# Minibinder design against a TetR family transcriptional regulator

The target was a TetR family transcriptional regulator from Pseudomonadota.

Target sequence: MVEAGTQVLGQRGWARFTTNEVAEMAGVSIGSLYQYFPNKLSLIEALRRRHFDDVLGVLQAASEDARPLEECVDSLVQGMLAVHGSRPALHRALLEEAPRSEETRSAHDAFDARYLQHYKTIVSTHRKRRGSKRDDIAAQVISAAMEGVVHHAALNGLLDSPELKRELVSLVCAYVRAPGEPPARRARA

Starting minibinder: SDPSRERFPWADEFTAEELAEIAEFLLEILREDRRDNGSDSEEDEELLLAVLILLEAAEELEEEERQ

Co-folded model of the target and the binder:
């Protein structure tokens, strides 16, 4: 049933079927479907959760990437732009619907922590340091910059811009390569 | 011939383009679930129906805009 339905959706033939006909063929109660998504907020939260999982997948792949910095960042930026660019109207709608509940805010905070851990791994790996407080802050800076640039690109139709991609890759690479000045290494001997 | 339309009560809060993209996103979720699990669950069938309802609503709104 589901396989046949996905084939029909791949063609513009679904307009020839009523929702009642499809529900009968699938043996699915339409009433139970409305309980899954009773209002706009419940749909937005489900879509946002999946979007966060997609972004996390891009970050996880980048944090496990053993290639040199430039290739890693290029793939990271490409993945981030792709996740946000394939459905620009959807992502605009998700950005416009801010979290409105404590449960939603708590889930968002948990995702932020997972995001930051992957960014920290990317920074630490390419700066050849581990556990640095400087790397904690660097992860926050890169995360905020990435989110800000991608958000701006989404609102201004720039998600497909090769120039934007190139500049964002350059920004992140330059930042990672310019490690903060190490603690004073004055000779105290 | 059914006089009632099958639409989510919130569908009018979105544009036709938004509804179509929501439907495509849900369809991709459905395709990934089938690849990973190979199951034909009730949840998969409900998701497929949601996709069809959203696409129908998007097409109807798009036709109204052309007039």
């Amino acid at each position: 049933m589901v396989e046949a339905g996905t084939q029909v959706l791949g063609q513009r033939g679904w307009a020839r079927f009523t929702t009642n006909e499809v529900a009968e063929m699938a043996g699915v109660s339409i009433g139970s479907l409305y309980q899954y998504f009773p209002n706009k907020l419940s749909l937005i939260e489900a879509l946002r959760r999946r979007h966060f999982d997609d972004v996390l997948g891009v970050l996880q792949a980048a944090s496990e990437d053993a290639r040199p910095l430039e290739e890693c960042v290029d793939s990271l930026v490409q993945g981030m732009l792709a996740v946000h660019g394939s459905r620009p109207a959807l992502h605009r709608a998700l950005l416009e619907e801010a979290p409105r509940s404590e449960e939603t805010r708590s889930a968002h905070d948990a995702f932020d922590a997972r995001y930051l851990q992957h960014y920290k791994t990317i920074v630490s790996t390419h700066r050849k340091r581990r556990g640095s407080k400087r790397d904690d802050i660097a992860a926050q800076v890169i995360s905020a910059a990435m989110e800000g640039v991608v958000h701006h690109a989404a609102l201004n139709g720039l998600l497909d811009s090769p120039e934007l991609k190139r500049e964002l890759v350059s920004l992140v690479c330059a930042y990672v390569r310019a490690p903060g000045e190490p603690p004073a290494r004055r000779a105290r001997a | 011939s059914d006089p009632s339309r099958e639409r989510f009560p919130w569908a009018d809060e979105f544009t036709a383009e938004e509804l179509a993209e929501i439907a495509e996103f849900l369809l991709e979720i459905l395709r990934e679930d089938r690849r990973d699990n190979g199951s034909d669950s009730e949840e998969d069938e409900e998701l497929l129906l949601a996709v069809l309802i959203l696409l129908e609503a998007a097409e109807e709104l798009e036709e109204e805009e052309r007039q």

All structures and binding effects described here came from computation rather than experiment.

Trial 1. E32D+E46L+L52P greatly improved predicted binding over the starting design. In the binder's third helix, Leu46 kept the old glutamate's contacts with target Val28 and Tyr36 and added Ser32 and Leu33, suggesting that this largely nonpolar patch suited a hydrophobic side chain. Binder Pro52 retained target Val22 but lost Leu9 and Trp14. The salt bridge to target Arg50 passed from binder position 32 to Asp33. No single change could be credited, and all three entered the incumbent, the best design so far.

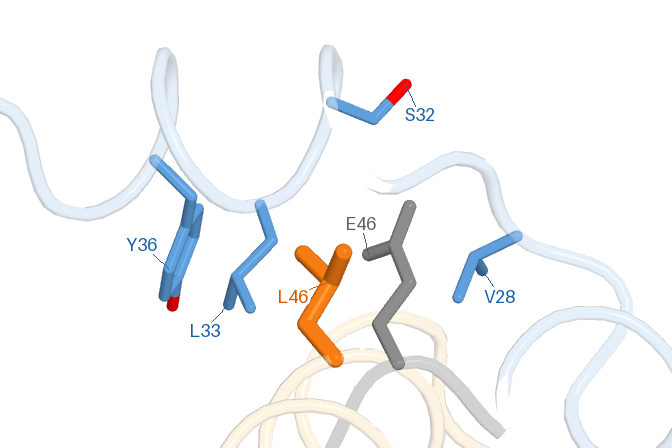
E46L beside target Val28, Ser32, Leu33 and Tyr36, with the old side chain gray, the new one orange and target residues blue. Each close-up shows one of several predicted models, with close polar atoms joined by dashes; the description keeps to bonds found in a majority of the models.

Trial 2. R7L+W10Y+I22L was predicted to be severely damaging. In the incumbent, binder Arg7 made a backbone hydrogen bond to target Tyr34, and Ile22 lay against target Leu43 and Leu47. The binder's loop residue Trp10 hydrogen-bonded to the backbone of target Phe37 and Pro38 and packed as far along as Leu43. The variant could not be placed reliably, so the cause remained unclear.

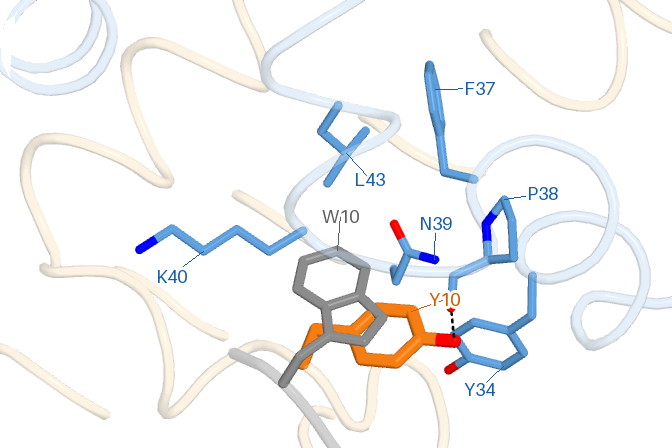
W10Y with target Tyr34, Phe37, Pro38, Asn39, Lys40 and Leu43.

Trial 3. With E45M+L54Y, predicted affinity fell sharply. Binder Glu45 had rested on target Val2, while binder Leu54 only grazed target Leu43. No dependable complex emerged, and these modest contacts did not explain so large a loss.

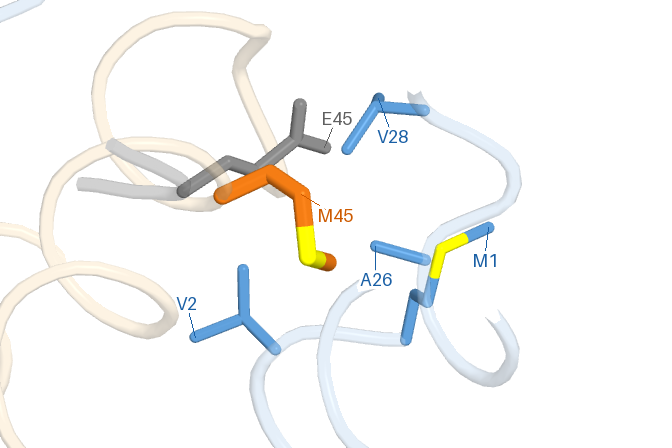
E45M with target Met1, Val2, Ala26 and Val28.

Trial 4. F8K+I53L greatly reduced predicted binding. The binder's loop residue Phe8 had packed against target Leu33 and Tyr34, and binder Ile53 against target Thr19. Putting a charge on the nonpolar Leu33 surface may have been costly, but the binding mode was uncertain and neither change was tested alone.

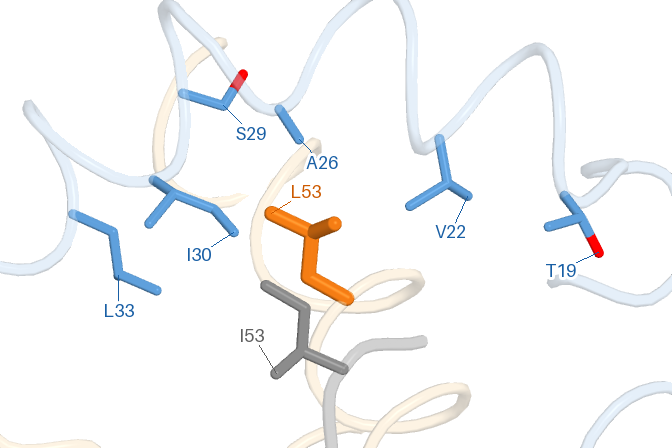
I53L with target Thr19, Val22, Ala26, Ser29, Ile30 and Leu33.

Trial 5. Predicted affinity dropped steeply with E21L+E43L. Glu21, in the binder's second helix, had accepted hydrogen bonds from the backbone of target Ala89 and Leu90, which a leucine side chain cannot do. Binder Glu43 had leaned on target Tyr36. The lost hydrogen bonds were a plausible cause, though the variant had no trustworthy placement.

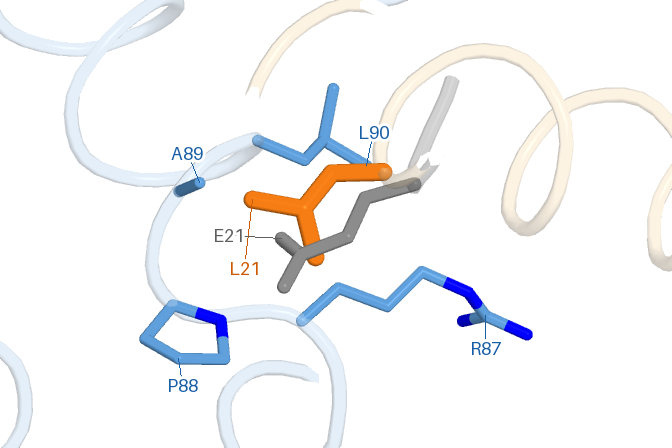
E21L, laid onto the incumbent's pose, with target Arg87, Pro88, Ala89 and Leu90.

Trial 6. E28N+E43G was predicted to be highly damaging, and left the complex poorly defined. Neutral asparagine could not reproduce binder Glu28's salt bridge with target Arg87. Glycine removed the binder side chain that met target Tyr36, and it also tends to destabilize helices. Either change might have been responsible.

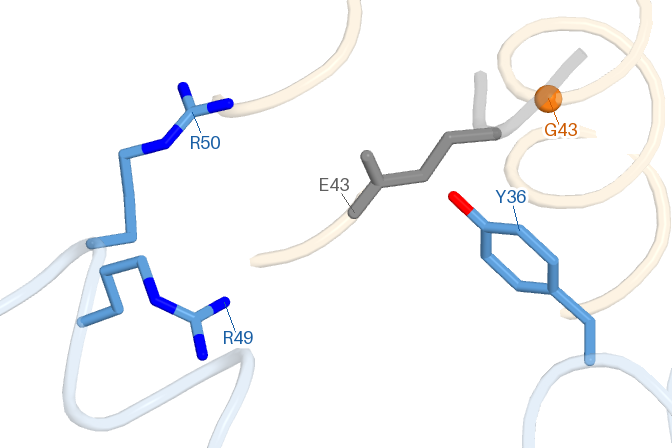
E43G with target Tyr36, Arg49 and Arg50.

Trial 7. Predicted binding was much reduced by F14M+I22E+L55E. All three binder positions had made nonpolar contacts: Phe14 with target Lys40, Leu43 and Ile44, Ile22 with target Leu43 and Leu47, and Leu55 with target Trp14. Burying carboxylates against such surfaces would probably be unfavorable, although no reliable structure was available to show it.

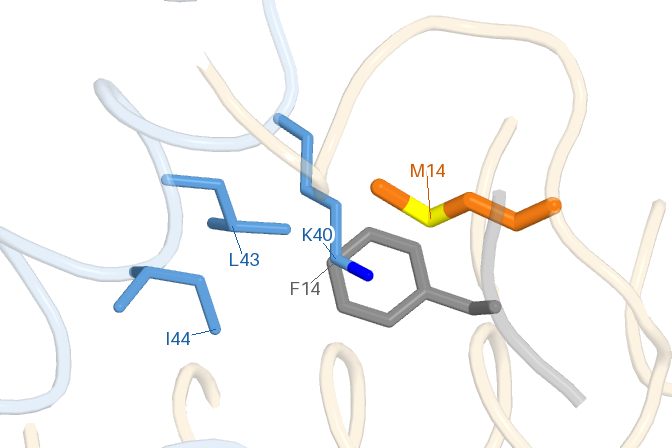
F14M, laid onto the incumbent's pose, with target Lys40, Leu43 and Ile44.

Trial 8. A50M was predicted to be advantageous. The alanine, in the binder's third helix, had touched only target Leu33, whereas methionine also reached Phe37. Its long, flexible side chain probably filled spare hydrophobic space. Elsewhere, binder Val51 gained contact with target Trp14, and binder Asp33 lost its salt bridge to target Arg50. Met50 joined the incumbent.

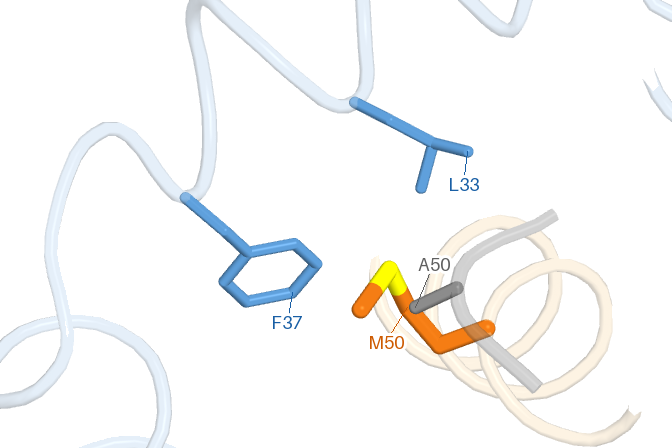
A50M with target Leu33 and Phe37.

Trial 9. E21N lowered predicted affinity. The binder's asparagine only brushed target Arg87 and Leu90, and the glutamate's hydrogen bonds to the backbone of Ala89 and Leu90 disappeared. Together with trial 5, this suggested that polarity alone was insufficient, and that the site needed glutamate's reach and perhaps its charge.

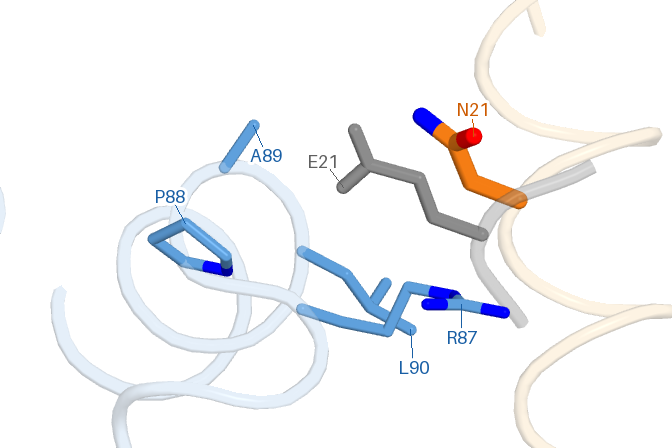
E21N with target Arg87, Pro88, Ala89 and Leu90.

Trial 10. L47A caused a large fall in predicted affinity. Binder Leu47 had packed against target Phe37, but alanine made no lasting contact. Nearby, binder Glu43 lost its hydrogen bond to target Tyr36 and its packing against Tyr36 and Arg50. This single change suggested that hydrophobic bulk at binder position 47 supported the surrounding interface too.

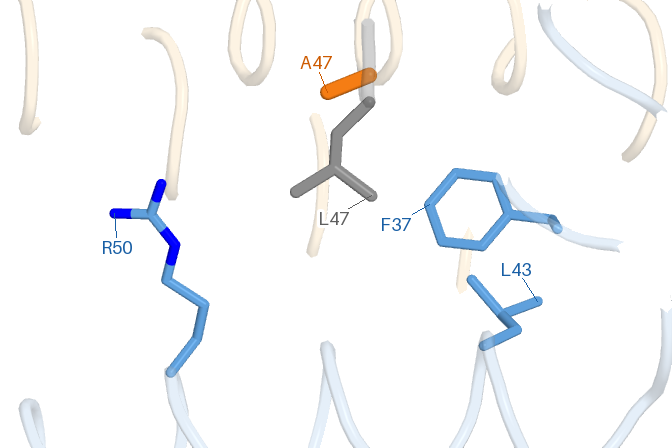
L47A with target Phe37, Leu43 and Arg50.

Trial 11. E43D+E56L+E62R markedly reduced predicted binding. Binder Glu43 had hydrogen-bonded to target Tyr36 and formed salt bridges with Arg49 and Arg50, while the shorter aspartate scarcely reached Arg50. Binder Leu56 traded hydrogen bonds to target Thr19 for packing on Thr18. Binder position 62 stayed clear of the target, so the lost polar contacts at 43 and 56 were the likelier causes.

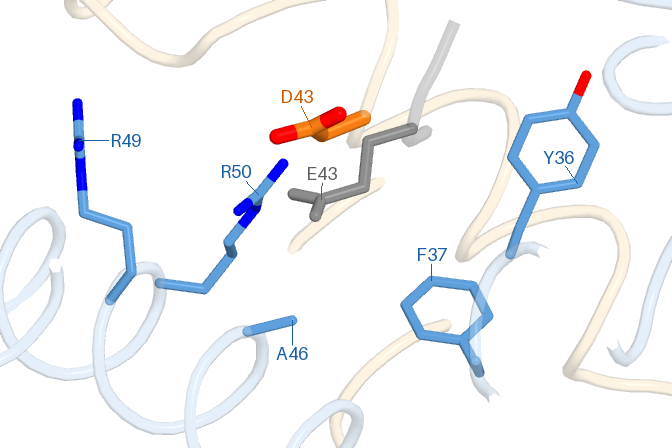
E43D with target Tyr36, Phe37, Ala46, Arg49 and Arg50.

Trial 12. F25Y left predicted binding essentially unchanged. The ring, in the binder's second helix, still packed against target Leu47, Arg50, Arg87 and Leu90, and the new hydroxyl hydrogen-bonded to Asp54 and the His51 backbone. These bonds may only have repaid the cost of taking the hydroxyl out of water. The incumbent kept Phe25.

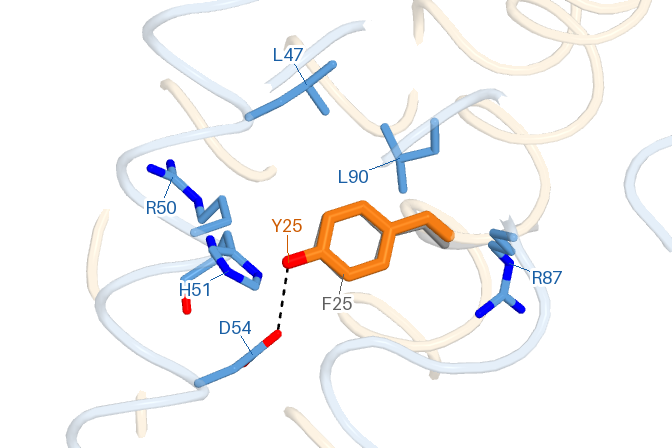
F25Y with target Leu47, Arg50, His51, Asp54, Arg87 and Leu90.

Trial 13. Predicted affinity rose with F8L+L47F. Binder Leu8 packed against target Leu33, which Phe8 had by then only skimmed. Binder Phe47 kept the contact with target Phe37, consistent with a need for bulk there. The binder also shifted, restoring its Asp33 salt bridge to target Arg50 but bringing its Glu28 near the like-charged target Asp54. The two contributions could not be separated, and both changes passed into the incumbent.

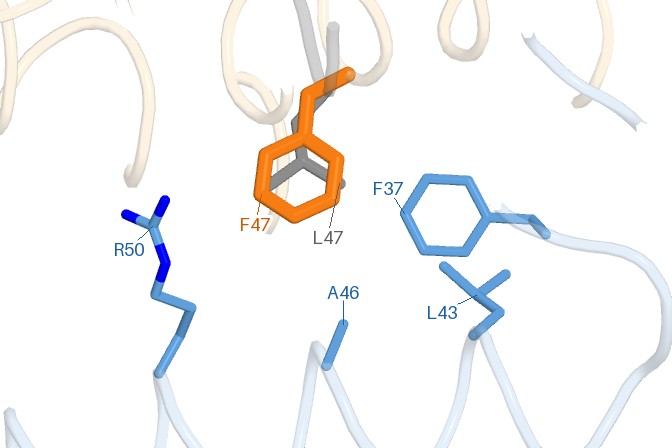
L47F with target Phe37, Leu43, Ala46 and Arg50.

Trial 14. R7A+W10Y was predicted to be tolerated, with no clear gain, and the incumbent stood. Binder Ala7 made only glancing contacts where arginine had packed on target Ile30. Binder Tyr10 preserved tryptophan's packing and its hydrogen bond to the target Phe37 backbone. This made W10Y a less likely cause of the loss in trial 2, although the background differed.

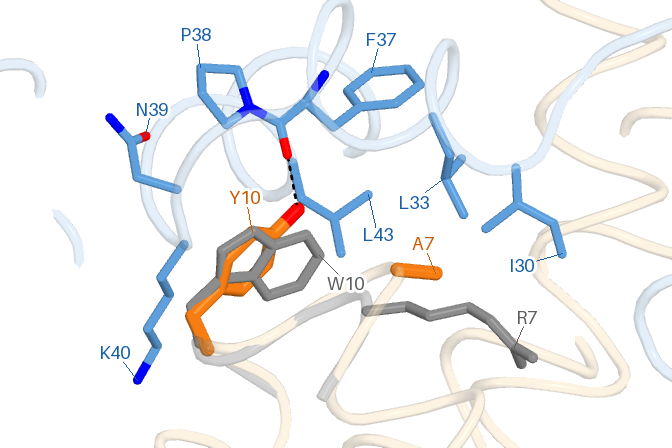
W10Y and R7A with target Ile30, Leu33, Phe37, Pro38, Asn39, Lys40 and Leu43.

Trial 15. Predicted binding stayed about level with P3E+F25Y. Position 3, in the binder's first helix, did not engage the target in either form. Binder Tyr25 again hydrogen-bonded to target His51 and Asp54 without evident benefit, and neither change was kept.

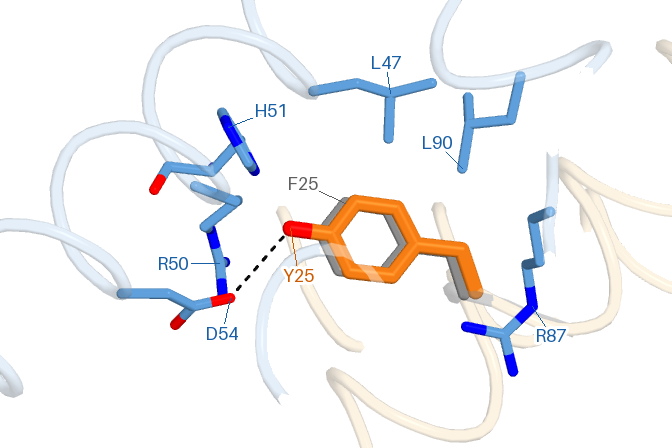
F25Y with target Leu47, Arg50, His51, Asp54, Arg87 and Leu90.

Trial 16. I22L+E43A+L55Y was predicted to be very damaging, and gave no credible bound arrangement. Alanine could not supply binder Glu43's salt bridge to target Arg50. The other changes reshaped the binder side chains facing target Leu43 and Leu47 (position 22) and Trp14 (position 55). Every variant at binder positions 22, 43 or 55 had fared badly, but none carried its change alone.

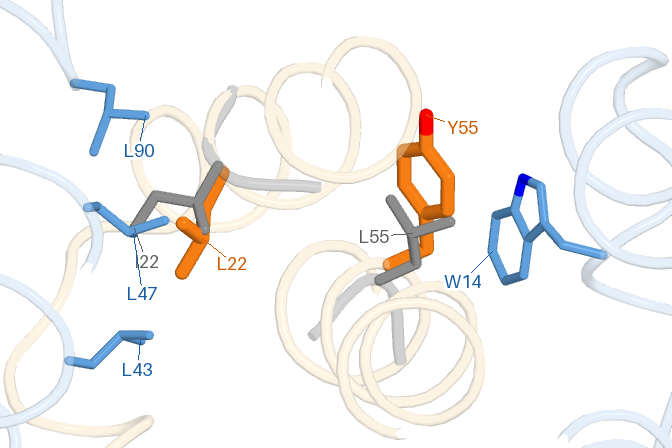
I22L and L55Y with target Trp14, Leu43, Leu47 and Leu90.

Trial 17. W10Y+F25Y+S41D left predicted affinity about where it was. Binder Tyr10 held the hydrogen bond to target Phe37 but lost touch with Leu43, and binder Tyr25 repeated its earlier hydrogen bonds. The binder's loop position 41 made no persistent contact as either residue. The aromatic swaps again appeared neutral, and the incumbent remained.

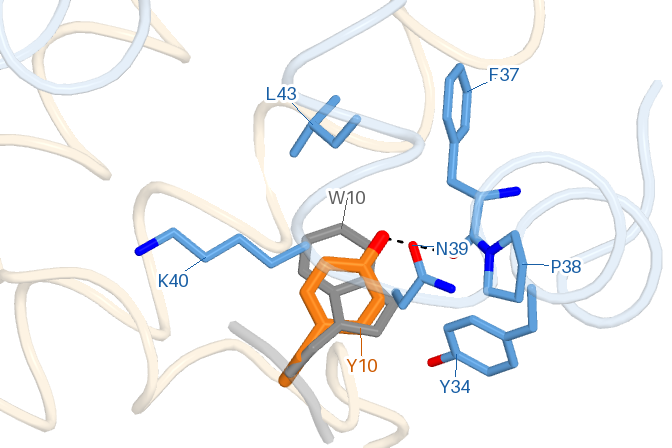
W10Y with target Tyr34, Phe37, Pro38, Asn39, Lys40 and Leu43.

The best design overall came from trial 13 and carried F8L+E32D+E46L+L47F+A50M+L52P. Its predicted binding was greatly improved over the start, and its interface was modelled with confidence.

Final minibinder: SDPSRERLPWADEFTAEELAEIAEFLLEILRDDRRDNGSDSEEDELFLLMVPILLEAAEELEEEERQ

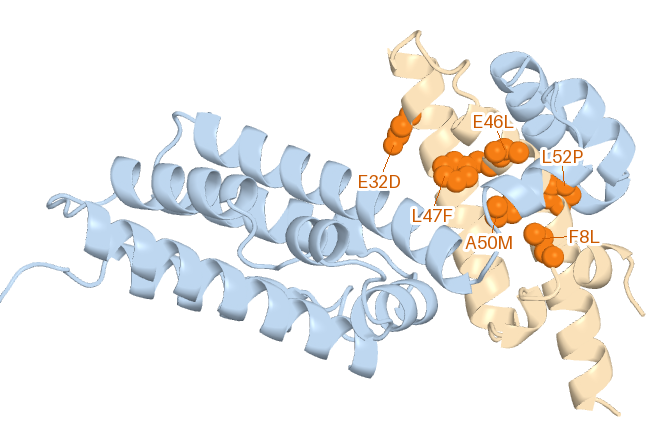
The final complex, with the target pale blue, the binder pale orange and side chains that differ from the start as orange spheres.

The predictions favored substantial hydrophobic side chains at binder positions 46, 47 and 50, covering the target surface around Val28, Leu33, Tyr36 and Phe37. Single changes supported this at 47 and 50, where alanine was inferior. Aromatic rings suited binder position 10, along target Phe37 to Leu43, and position 25, between target Leu47 and Leu90, with tyrosine acceptable but no better at either. Nonpolar binder residues at 8, 14, 22 and 55 completed the packing, though their individual importance was less certain.

Among polar contacts, the predictions most clearly favored binder Glu21, which reached the backbone of target Ala89 and Leu90. Grouped changes also pointed to keeping binder Glu43 near target Tyr36 and Arg50, and more tentatively Glu28 near target Arg87. The changes to avoid were shortening or neutralizing these glutamates, removing bulk beside target Phe37 and, probably, placing charges against the hydrophobic patches.